# A nanobody against a DUF3437 domain-containing protein

The starting design is a nanobody that sits against an acidic, largely helical surface of a DUF3437 domain-containing protein from Opisthokonta. All structures and binding effects described here are computed, not measured at the bench.

Target sequence: MFQKRFYEWSRESDERIRHAGVLALSAIVLAYPYSVPSFLPEVLMQLCPHTSDKQPMQGTAKKALSEFKRTHQDSWHEHKMQFSEDQLSILTDLLVSPNYYV

Starting nanobody: QVQLVESGGGLVQAGGSLRLSCAASGFTFSKKIMHWYRQAPGKEREWVAAISVGGKYKHYADSVKGRFTISRDNAKNTVYLQMNSLKPEDTAVYYCNVRLSDSSGGSYSYWGQGTQVTVSA

A model of the two together, with the target as the first chain:
Amino acid sequence: MFQKRFYEWSRESDERIRHAGVLALSAIVLAYPYSVPSFLPEVLMQLCPHTSDKQPMQGTAKKALSEFKRTHQDSWHEHKMQFSEDQLSILTDLLVSPNYYV
Amino acid sequence: QVQLVESGGGLVQAGGSLRLSCAASGFTFSKKIMHWYRQAPGKEREWVAAISVGGKYKHYADSVKGRFTISRDNAKNTVYLQMNSLKPEDTAVYYCNVRLSDSSGGSYSYWGQGTQVTVSA
């Protein structure tokens, strides 16, 4: 899987390379609108910091995470079981006001 | 009666270091993400750092990345901010913060009294 390389790009100081990394991580999240394969929670953790990045990285990250929320909300009680408590704390606090799957 | 009590602030020369602590009570500390914010005179309060419940995921504002480290000790109900390579621009009152939800799904922020950090040139 190219996830490690995409993550490395997303950490680059060159904004074009960083945006390419964020776009790639976002594409992985968007490829699984109704399932949570075992690697997906960490991809989400890698994407989350970019919600406070410069544009266009910020917009790209926020759009992907908003779409994740939308497509996973009906099955969230099942899907959240793939996340650690640590990962869930980040998703619920930094991206979205309180628990949208309560 | 959520309480957050910051300590460890003080006066330091540029390039120096300080370690802030925030002692927490009145909620289940180990189940809540913790934040640091700061407010310089005449400016809006700004987010500085966050740490996940287990401490694995840490996030920082761009202005402090590489210089500040957030950590937590769940056995002591305490969150820390290690501040290295301090600059005059870091001068502010530093606050720890927690967001708690009520049974109706609402979210409320709780703040400590703050601790003053002053960085001289």
């Amino acid at each position: 899987m190219f996830q490690k390389r995409f993550y490395e790009w997303s950490r680059e100081s060159d904004e074009r390379i960083r945006h390419a990394g964020v776009l790639a991580l976002s594409a992985i999240v968007l490829a699984y609108p109704y399932s949570v394969p075992s690697f997906l929670p960490e991809v989400l953790m890698q994407l989350c910091p970019h919600t406070s990045d410069k544009q266009p990285m910020q917009g790209t990250a926020k759009k992907a995470l908003s779409e994740f929320k939308r497509t996973h909300q009906d099955s969230w009680h099942e899907h959240k079981m793939q996340f650690s408590e640590d990962q869930l704390s980040i998703l619920t606090d930094l991206l979205v006001s309180p628990n949208y799957y309560v | 009666q959520v309480q957050l009590v910051e300590s460890g602030g003080g006066l330091v020369q540029a390039g120096g270091s300080l370690r802030l602590s925030c002692a927490a009570s009145g909620f289940t500390f180990s189940k809540k993400i913790m934040h640091w914010y700061r407010q310089a005179p005449g400016k809006e309060r700004e987010w500085v750092a966050a740490i996940s419940v287990g401490g694995k995921y840490k996030h920082y504002a761009d202005s402090v990345k590489g210089r500040f480290t957030i950590s937590r000790d769940n056995a002591k109900n305490t969150v820390y901010l290690q501040m290295n390579s301090l600059k005059p621009e870091d001068t502010a009152v530093y606050y720890c913060n927690v967001r708690l939800s009520d049974s109706s799904g609402g979210s409320y922020s709780y703040w400590g009294q703050g601790t003053q950090v002053t960085v001289s040139a």

Numbering runs sequentially along each chain, without an antibody scheme. CDR2 supplies most of the contacts, gathering around target D86 and laying Y57 against target E42, M45 and Q87. Binder K31 pairs with target E85, while binder I33, H35 and R99 meet target D93.

## CDR1 and CDR2 on the acidic helix

The first mutant changes K to H at position 32 and I to S at position 33, both in CDR1. K32 has no steady partner, and I33 rests against target D93. The pair is predicted to be advantageous and becomes the incumbent, the design on which further mutations are made. H32 stays uninvolved, while S33 hydrogen-bonds to target D93 and the backbone of S89. A hydroxyl probably suits that carboxylate better than a hydrocarbon does, although binder R99 loses its salt bridge there.

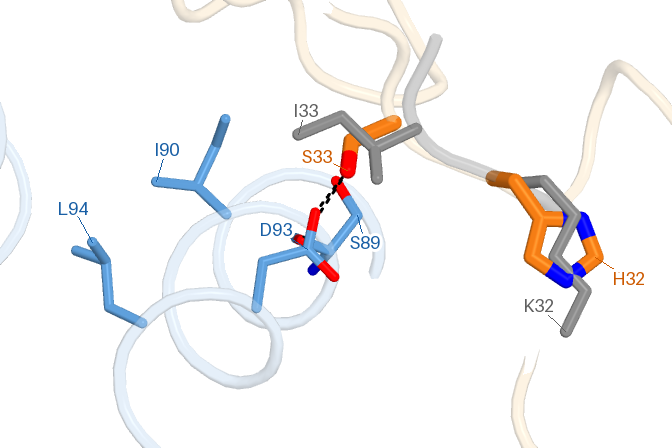
I to S at position 33 and K to H at position 32 near target S89 and D93, with old side chains gray, new ones orange and target residues blue. These views use one predicted model apiece and draw its polar contacts as dashes; the discussion ignores those that don't recur across predictions.

Next come G to R at position 54 in CDR2 and S to T at position 101 in CDR3. G54 makes a backbone hydrogen bond with target D86, and S101 has no stable contact. This is predicted to be helpful, and both are kept. R54 retains the bond, leans on D86 and forms a salt bridge with target E85, while T101 stays free. Arginine looks the likelier contributor, but this pair cannot establish that.

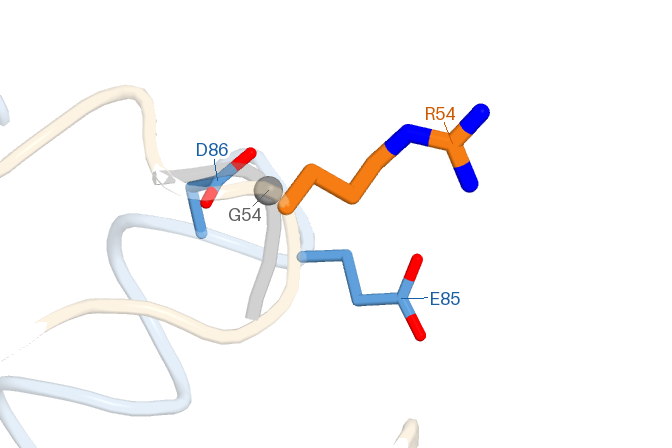
G to R at position 54, beside target E85 and D86.

S to R at position 33 is combined with Y to W at position 57. S33 bonds to target S89 and D93, and Y57 to target E42 and Q87. The combination is predicted to be severely damaging, and the nanobody cannot be placed reliably. Either larger side chain could crowd the interface.

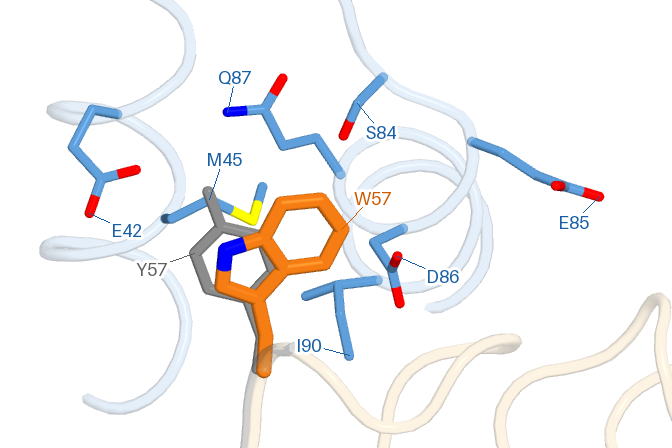
Y to W at position 57, laid onto the earlier pose near target E42, M45 and Q87.

Another mutant takes V to T at position 53 and Y to F at position 110. V53 lies against target E85, D86 and S89, whereas Y110 in CDR3 has no regular partner. The predicted effect is harmful. T53 adds a hydrogen bond to D86 but loses packing against E85 and D86, possibly a poor trade. F110 remains unengaged.

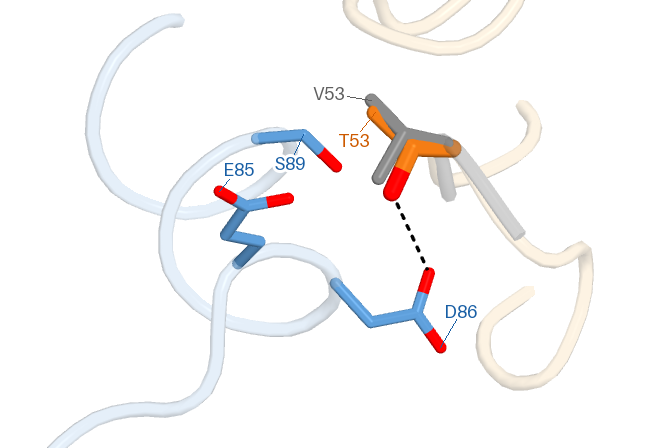
V to T at position 53, with target E85, D86 and S89.

S to I at position 33 replaces the hydroxyl bonded to target S89 and D93, alongside Y to K at position 110, which lacks contacts. This is predicted to be strongly damaging. I33 touches target I90 and D93 without hydrogen bonds, and K110 finds no partner. The lost bonds are a plausible cause, though the lysine may contribute.

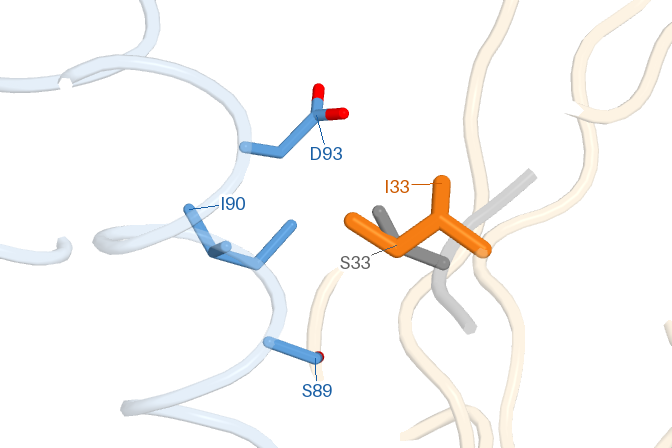
S to I at position 33, with target S89, I90 and D93.

V to A at position 53 trims the side chain resting on target E85, D86 and S89. It is predicted to be harmful. The backbone bonds survive, but the packing goes, as does binder K31's salt bridge with E85. Valine's bulk seems to help seat the loop.

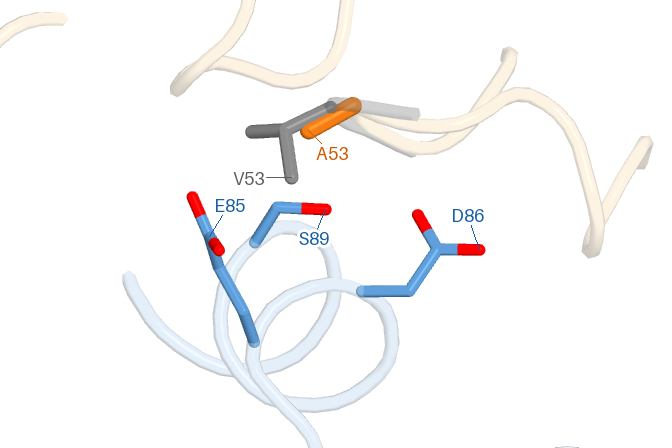
V to A at position 53, with target E85, D86 and S89.

S to G at position 52 removes a CDR2 side chain that hydrogen-bonds to target D86 and touches I90. The change is predicted to be very damaging, with no dependable binding mode. The serine may hold the loop in register around D86, and glycine could also loosen it.

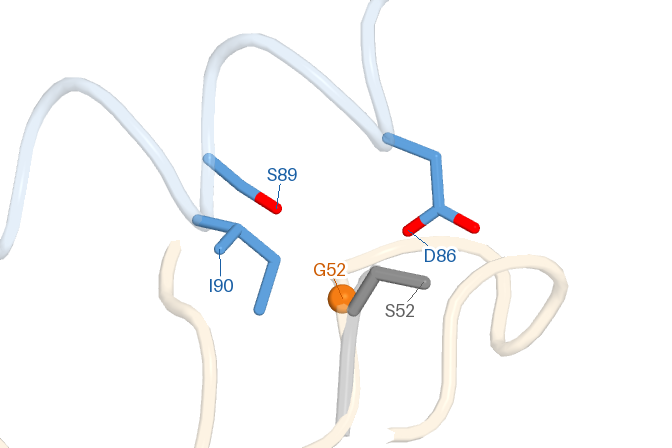
S to G at position 52, near target D86, S89 and I90.

S to F at position 33 arrives with G to L at position 106. The serine engages target S89 and D93, while the CDR3 glycine has no lasting contact. Together they are predicted to be highly harmful, leaving the pose uncertain. A phenyl ring may not fit against the helix, though the leucine's effect is unresolved.

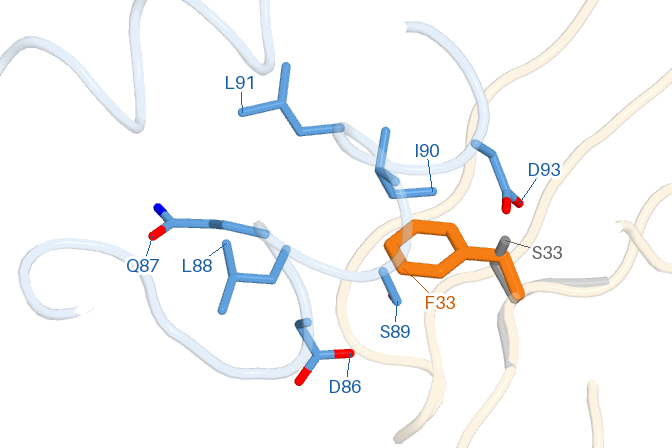
S to F at position 33, laid onto the earlier pose near target S89, I90 and D93.

## CDR3, the target's tail and the neighbouring helix

S to D at position 109 alters a CDR3 residue that only grazes target Y100 and Y101. It is predicted to be advantageous and joins the incumbent. D109 itself just brushes Y100, but elsewhere binder Y37 gains packing with target Y100, binder W47 reaches target V102, and binder H59 hydrogen-bonds to target Y101. The benefit is probably indirect, through better seating of this C-terminal tail, even as binder S33 loses its bond to the target S89 backbone.

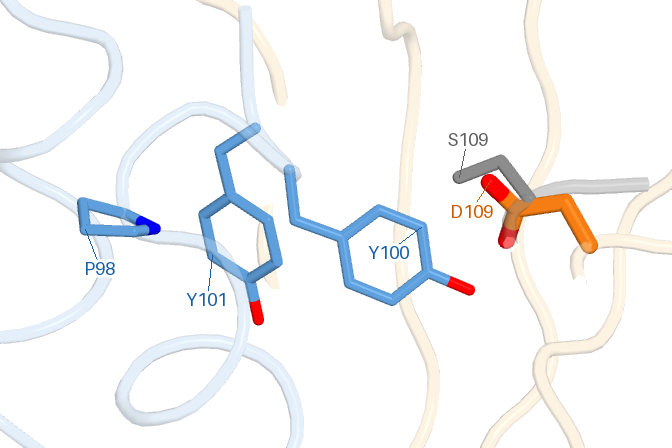
S to D at position 109, near target P98, Y100 and Y101.

R to G at position 54 restores the original residue. By now R54 contacts target D86 without a steady bridge to E85. The reversion is predicted to be tolerated, with little change, and the incumbent keeps arginine. Glycine preserves the backbone bond to D86, suggesting that the side chain matters little in this background.

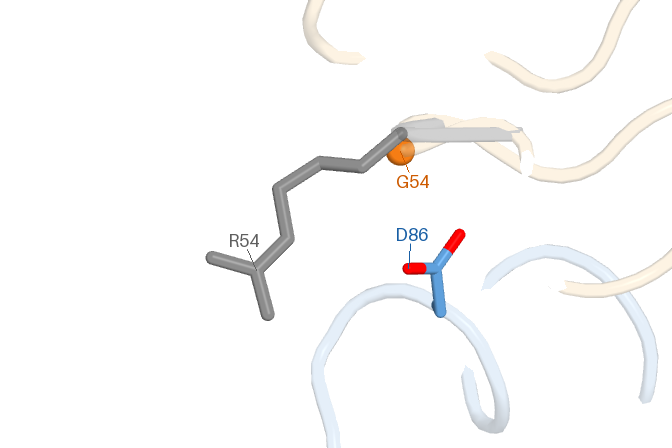
R to G at position 54, beside target D86.

S to T at position 33 is paired with N to A at position 97. S33 bonds to target D93, and N97 in CDR3 bonds to and lies against target Y100. The pair is predicted to be damaging. T33 bonds to target S89 instead of D93, A97 loses Y100, and binder Y37 stops packing on that ring. Losses at either site could be responsible.

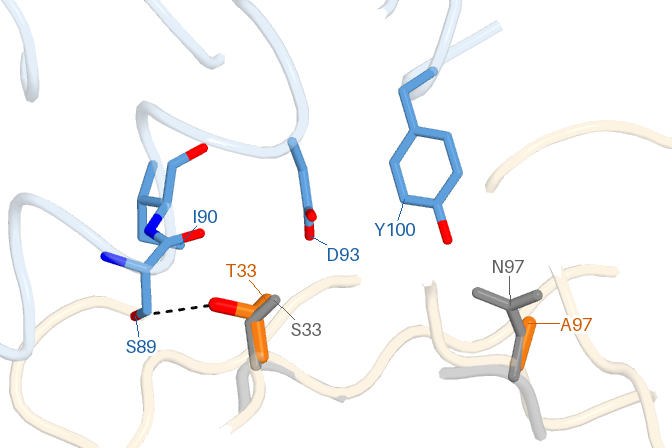
S to T at position 33 and N to A at position 97, with target S89, D93 and Y100.

## In and around CDR2

S to N at position 52 lengthens the polar side chain beside target D86 and I90. This is predicted to be severely harmful, and no convincing pose emerges. Taken with the glycine result, it suggests that both serine's hydroxyl and its small size matter.

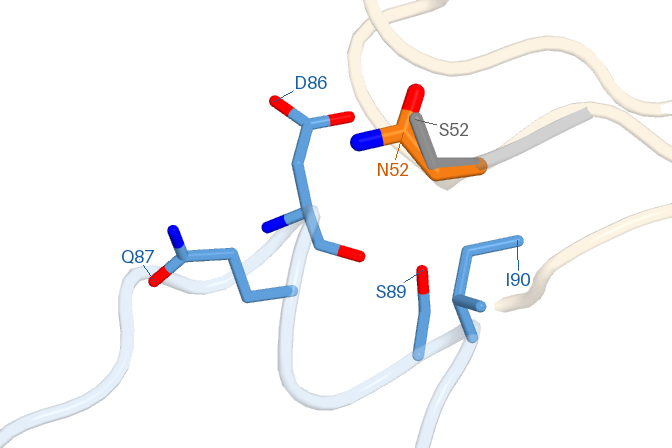
S to N at position 52, laid onto the earlier pose near target D86 and I90.

I to R at position 51 replaces a residue that scarcely reaches target I90. The predicted effect is strongly damaging. R51 is equally peripheral, but binder K31 loses its salt bridge, and binder Y37 and W47 lose some packing on the tail. Local contacts do not explain this; arginine may disturb the nanobody's own packing beneath CDR2.

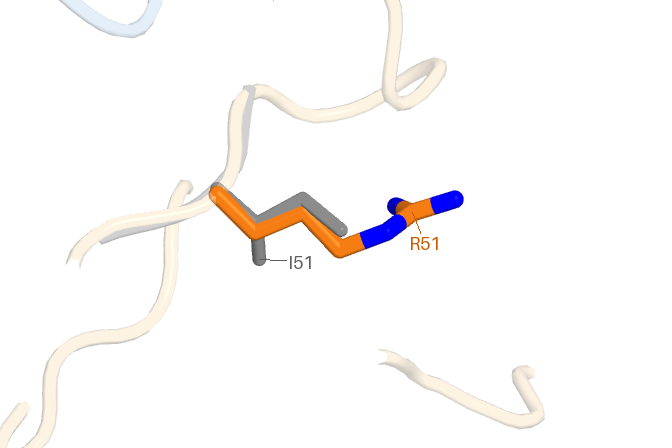
I to R at position 51, with no target residue close enough to draw.

V to A at position 53 is now joined by K to G at position 56. Both old residues lean on target D86, and valine also meets E85 and S89. The mutant is predicted to be very harmful. Backbone bonds persist, but both positions lose their packing, and binder H35 loses target Y100 and Y101. Glycine's flexibility may compound the cost of alanine.

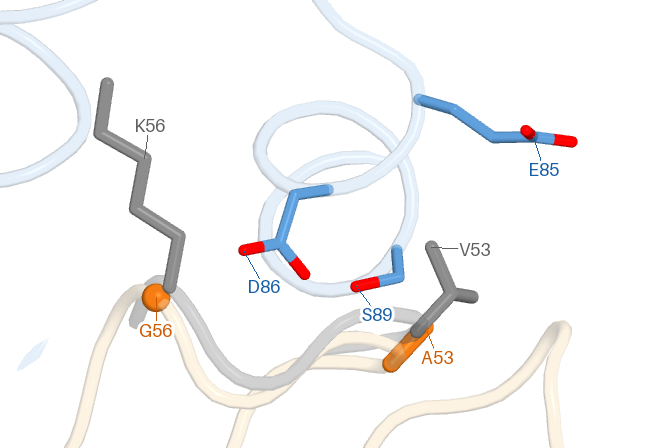
V to A at position 53 and K to G at position 56, with target E85, D86 and S89.

K to Q at position 56 removes the charge from a residue that touches target D86 and makes a backbone bond with it. This is predicted to be harmless but no improvement, so the incumbent stands. Glutamine keeps both contacts, implying that the charge is dispensable.

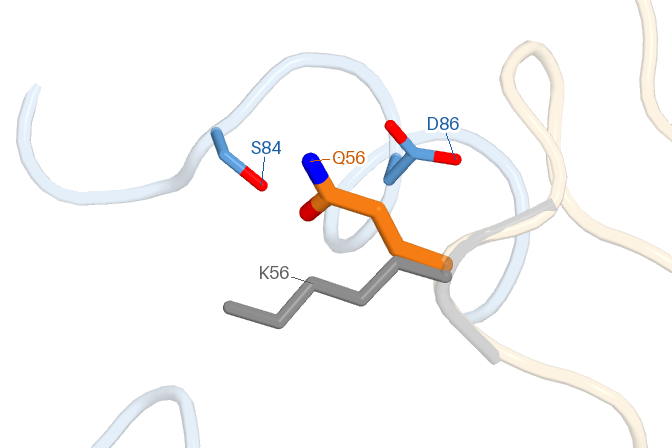
K to Q at position 56, near target S84 and D86.

## Across the CDR loops

S to L at position 33 accompanies V to K at position 53. The serine meets target S89 and D93, and the valine target E85, D86 and S89. The result is predicted to be highly damaging, without a trustworthy pose. Both replacements may be too long, however attractive lysine looks beside acidic residues.

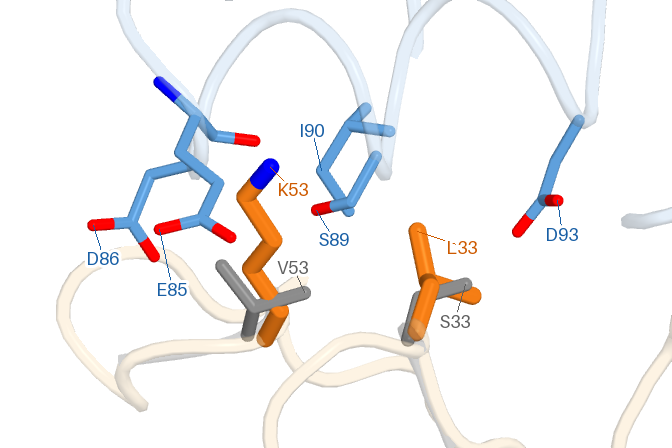
V to K at position 53 and S to L at position 33, laid onto the earlier pose near target D86, S89 and D93.

Y to F at position 57 comes with R to H at position 99. Y57 hydrogen-bonds to target E42 and Q87, while R99 bonds to target S97 and rests on Y100. These mutations are predicted to be severely harmful. F57 still touches target M45, D86 and Q87, and H99 touches target V96 and Y100, but the hydrogen bonds vanish. Packing apparently cannot replace them, though neither mutation is isolated.

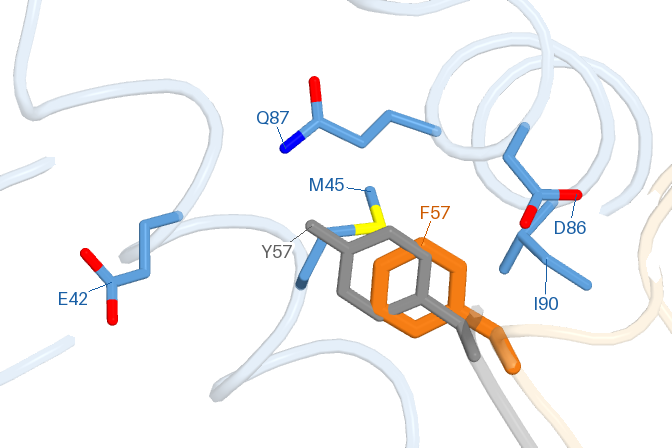
Y to F at position 57, with target E42, M45 and Q87.

V to R at position 53 is combined with N to E at position 97, changing residues that contact target E85, D86 and S89, and target Y100, respectively. The pair is predicted to be very damaging. With no reliable placement, the cause is uncertain, but either long, charged side chain could disrupt a close fit.

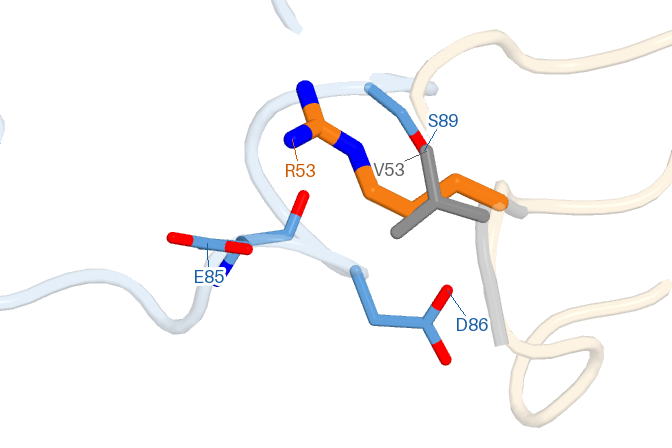
V to R at position 53, with target E85, D86 and S89.

## The whole interface

The best design carries K to H at position 32, I to S at position 33, G to R at position 54, S to T at position 101 and S to D at position 109. Together these are predicted to be strongly advantageous over the start, with a confidently modelled interface.

Final nanobody: QVQLVESGGGLVQAGGSLRLSCAASGFTFSKHSMHWYRQAPGKEREWVAAISVRGKYKHYADSVKGRFTISRDNAKNTVYLQMNSLKPEDTAVYYCNVRLTDSSGGSYDYWGQGTQVTVSA

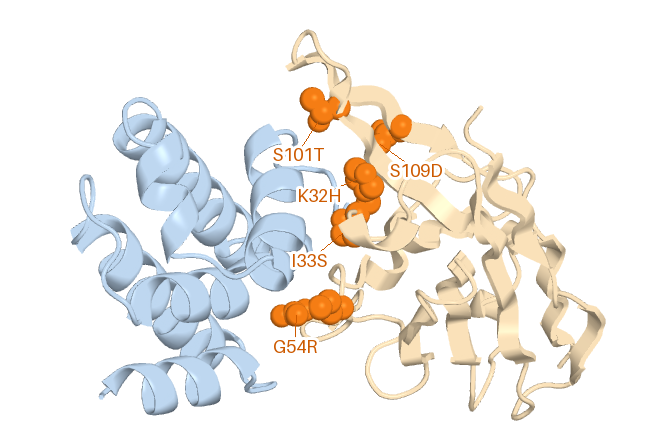
The final complex, with the target pale blue, the binder pale orange and side chains that differ from the start as orange spheres.

The predictions favor a close-fitting CDR2 around target D86, with serine at binder position 52, compact hydrophobic valine at 53 and backbone hydrogen bonds from 53 through 56. Positive charge at 54 or 56 appears optional. They also favor isoleucine at 51 and, on evidence from paired mutations, serine at 33 facing target D93 and tyrosine at 57 facing target E42 and Q87.

At the target's tail, the preferred design holds Y100, Y101 and V102 with binder H35, Y37, W47, H59, N97 and R99, a mix of rings and hydrogen-bonding groups, with aspartate at 109 nearby. The predictions argue against bulk at 33, resizing 52 or 53, stripping hydrogen-bonding groups from the interface, and adding positive charge to tight sites merely because the target is acidic.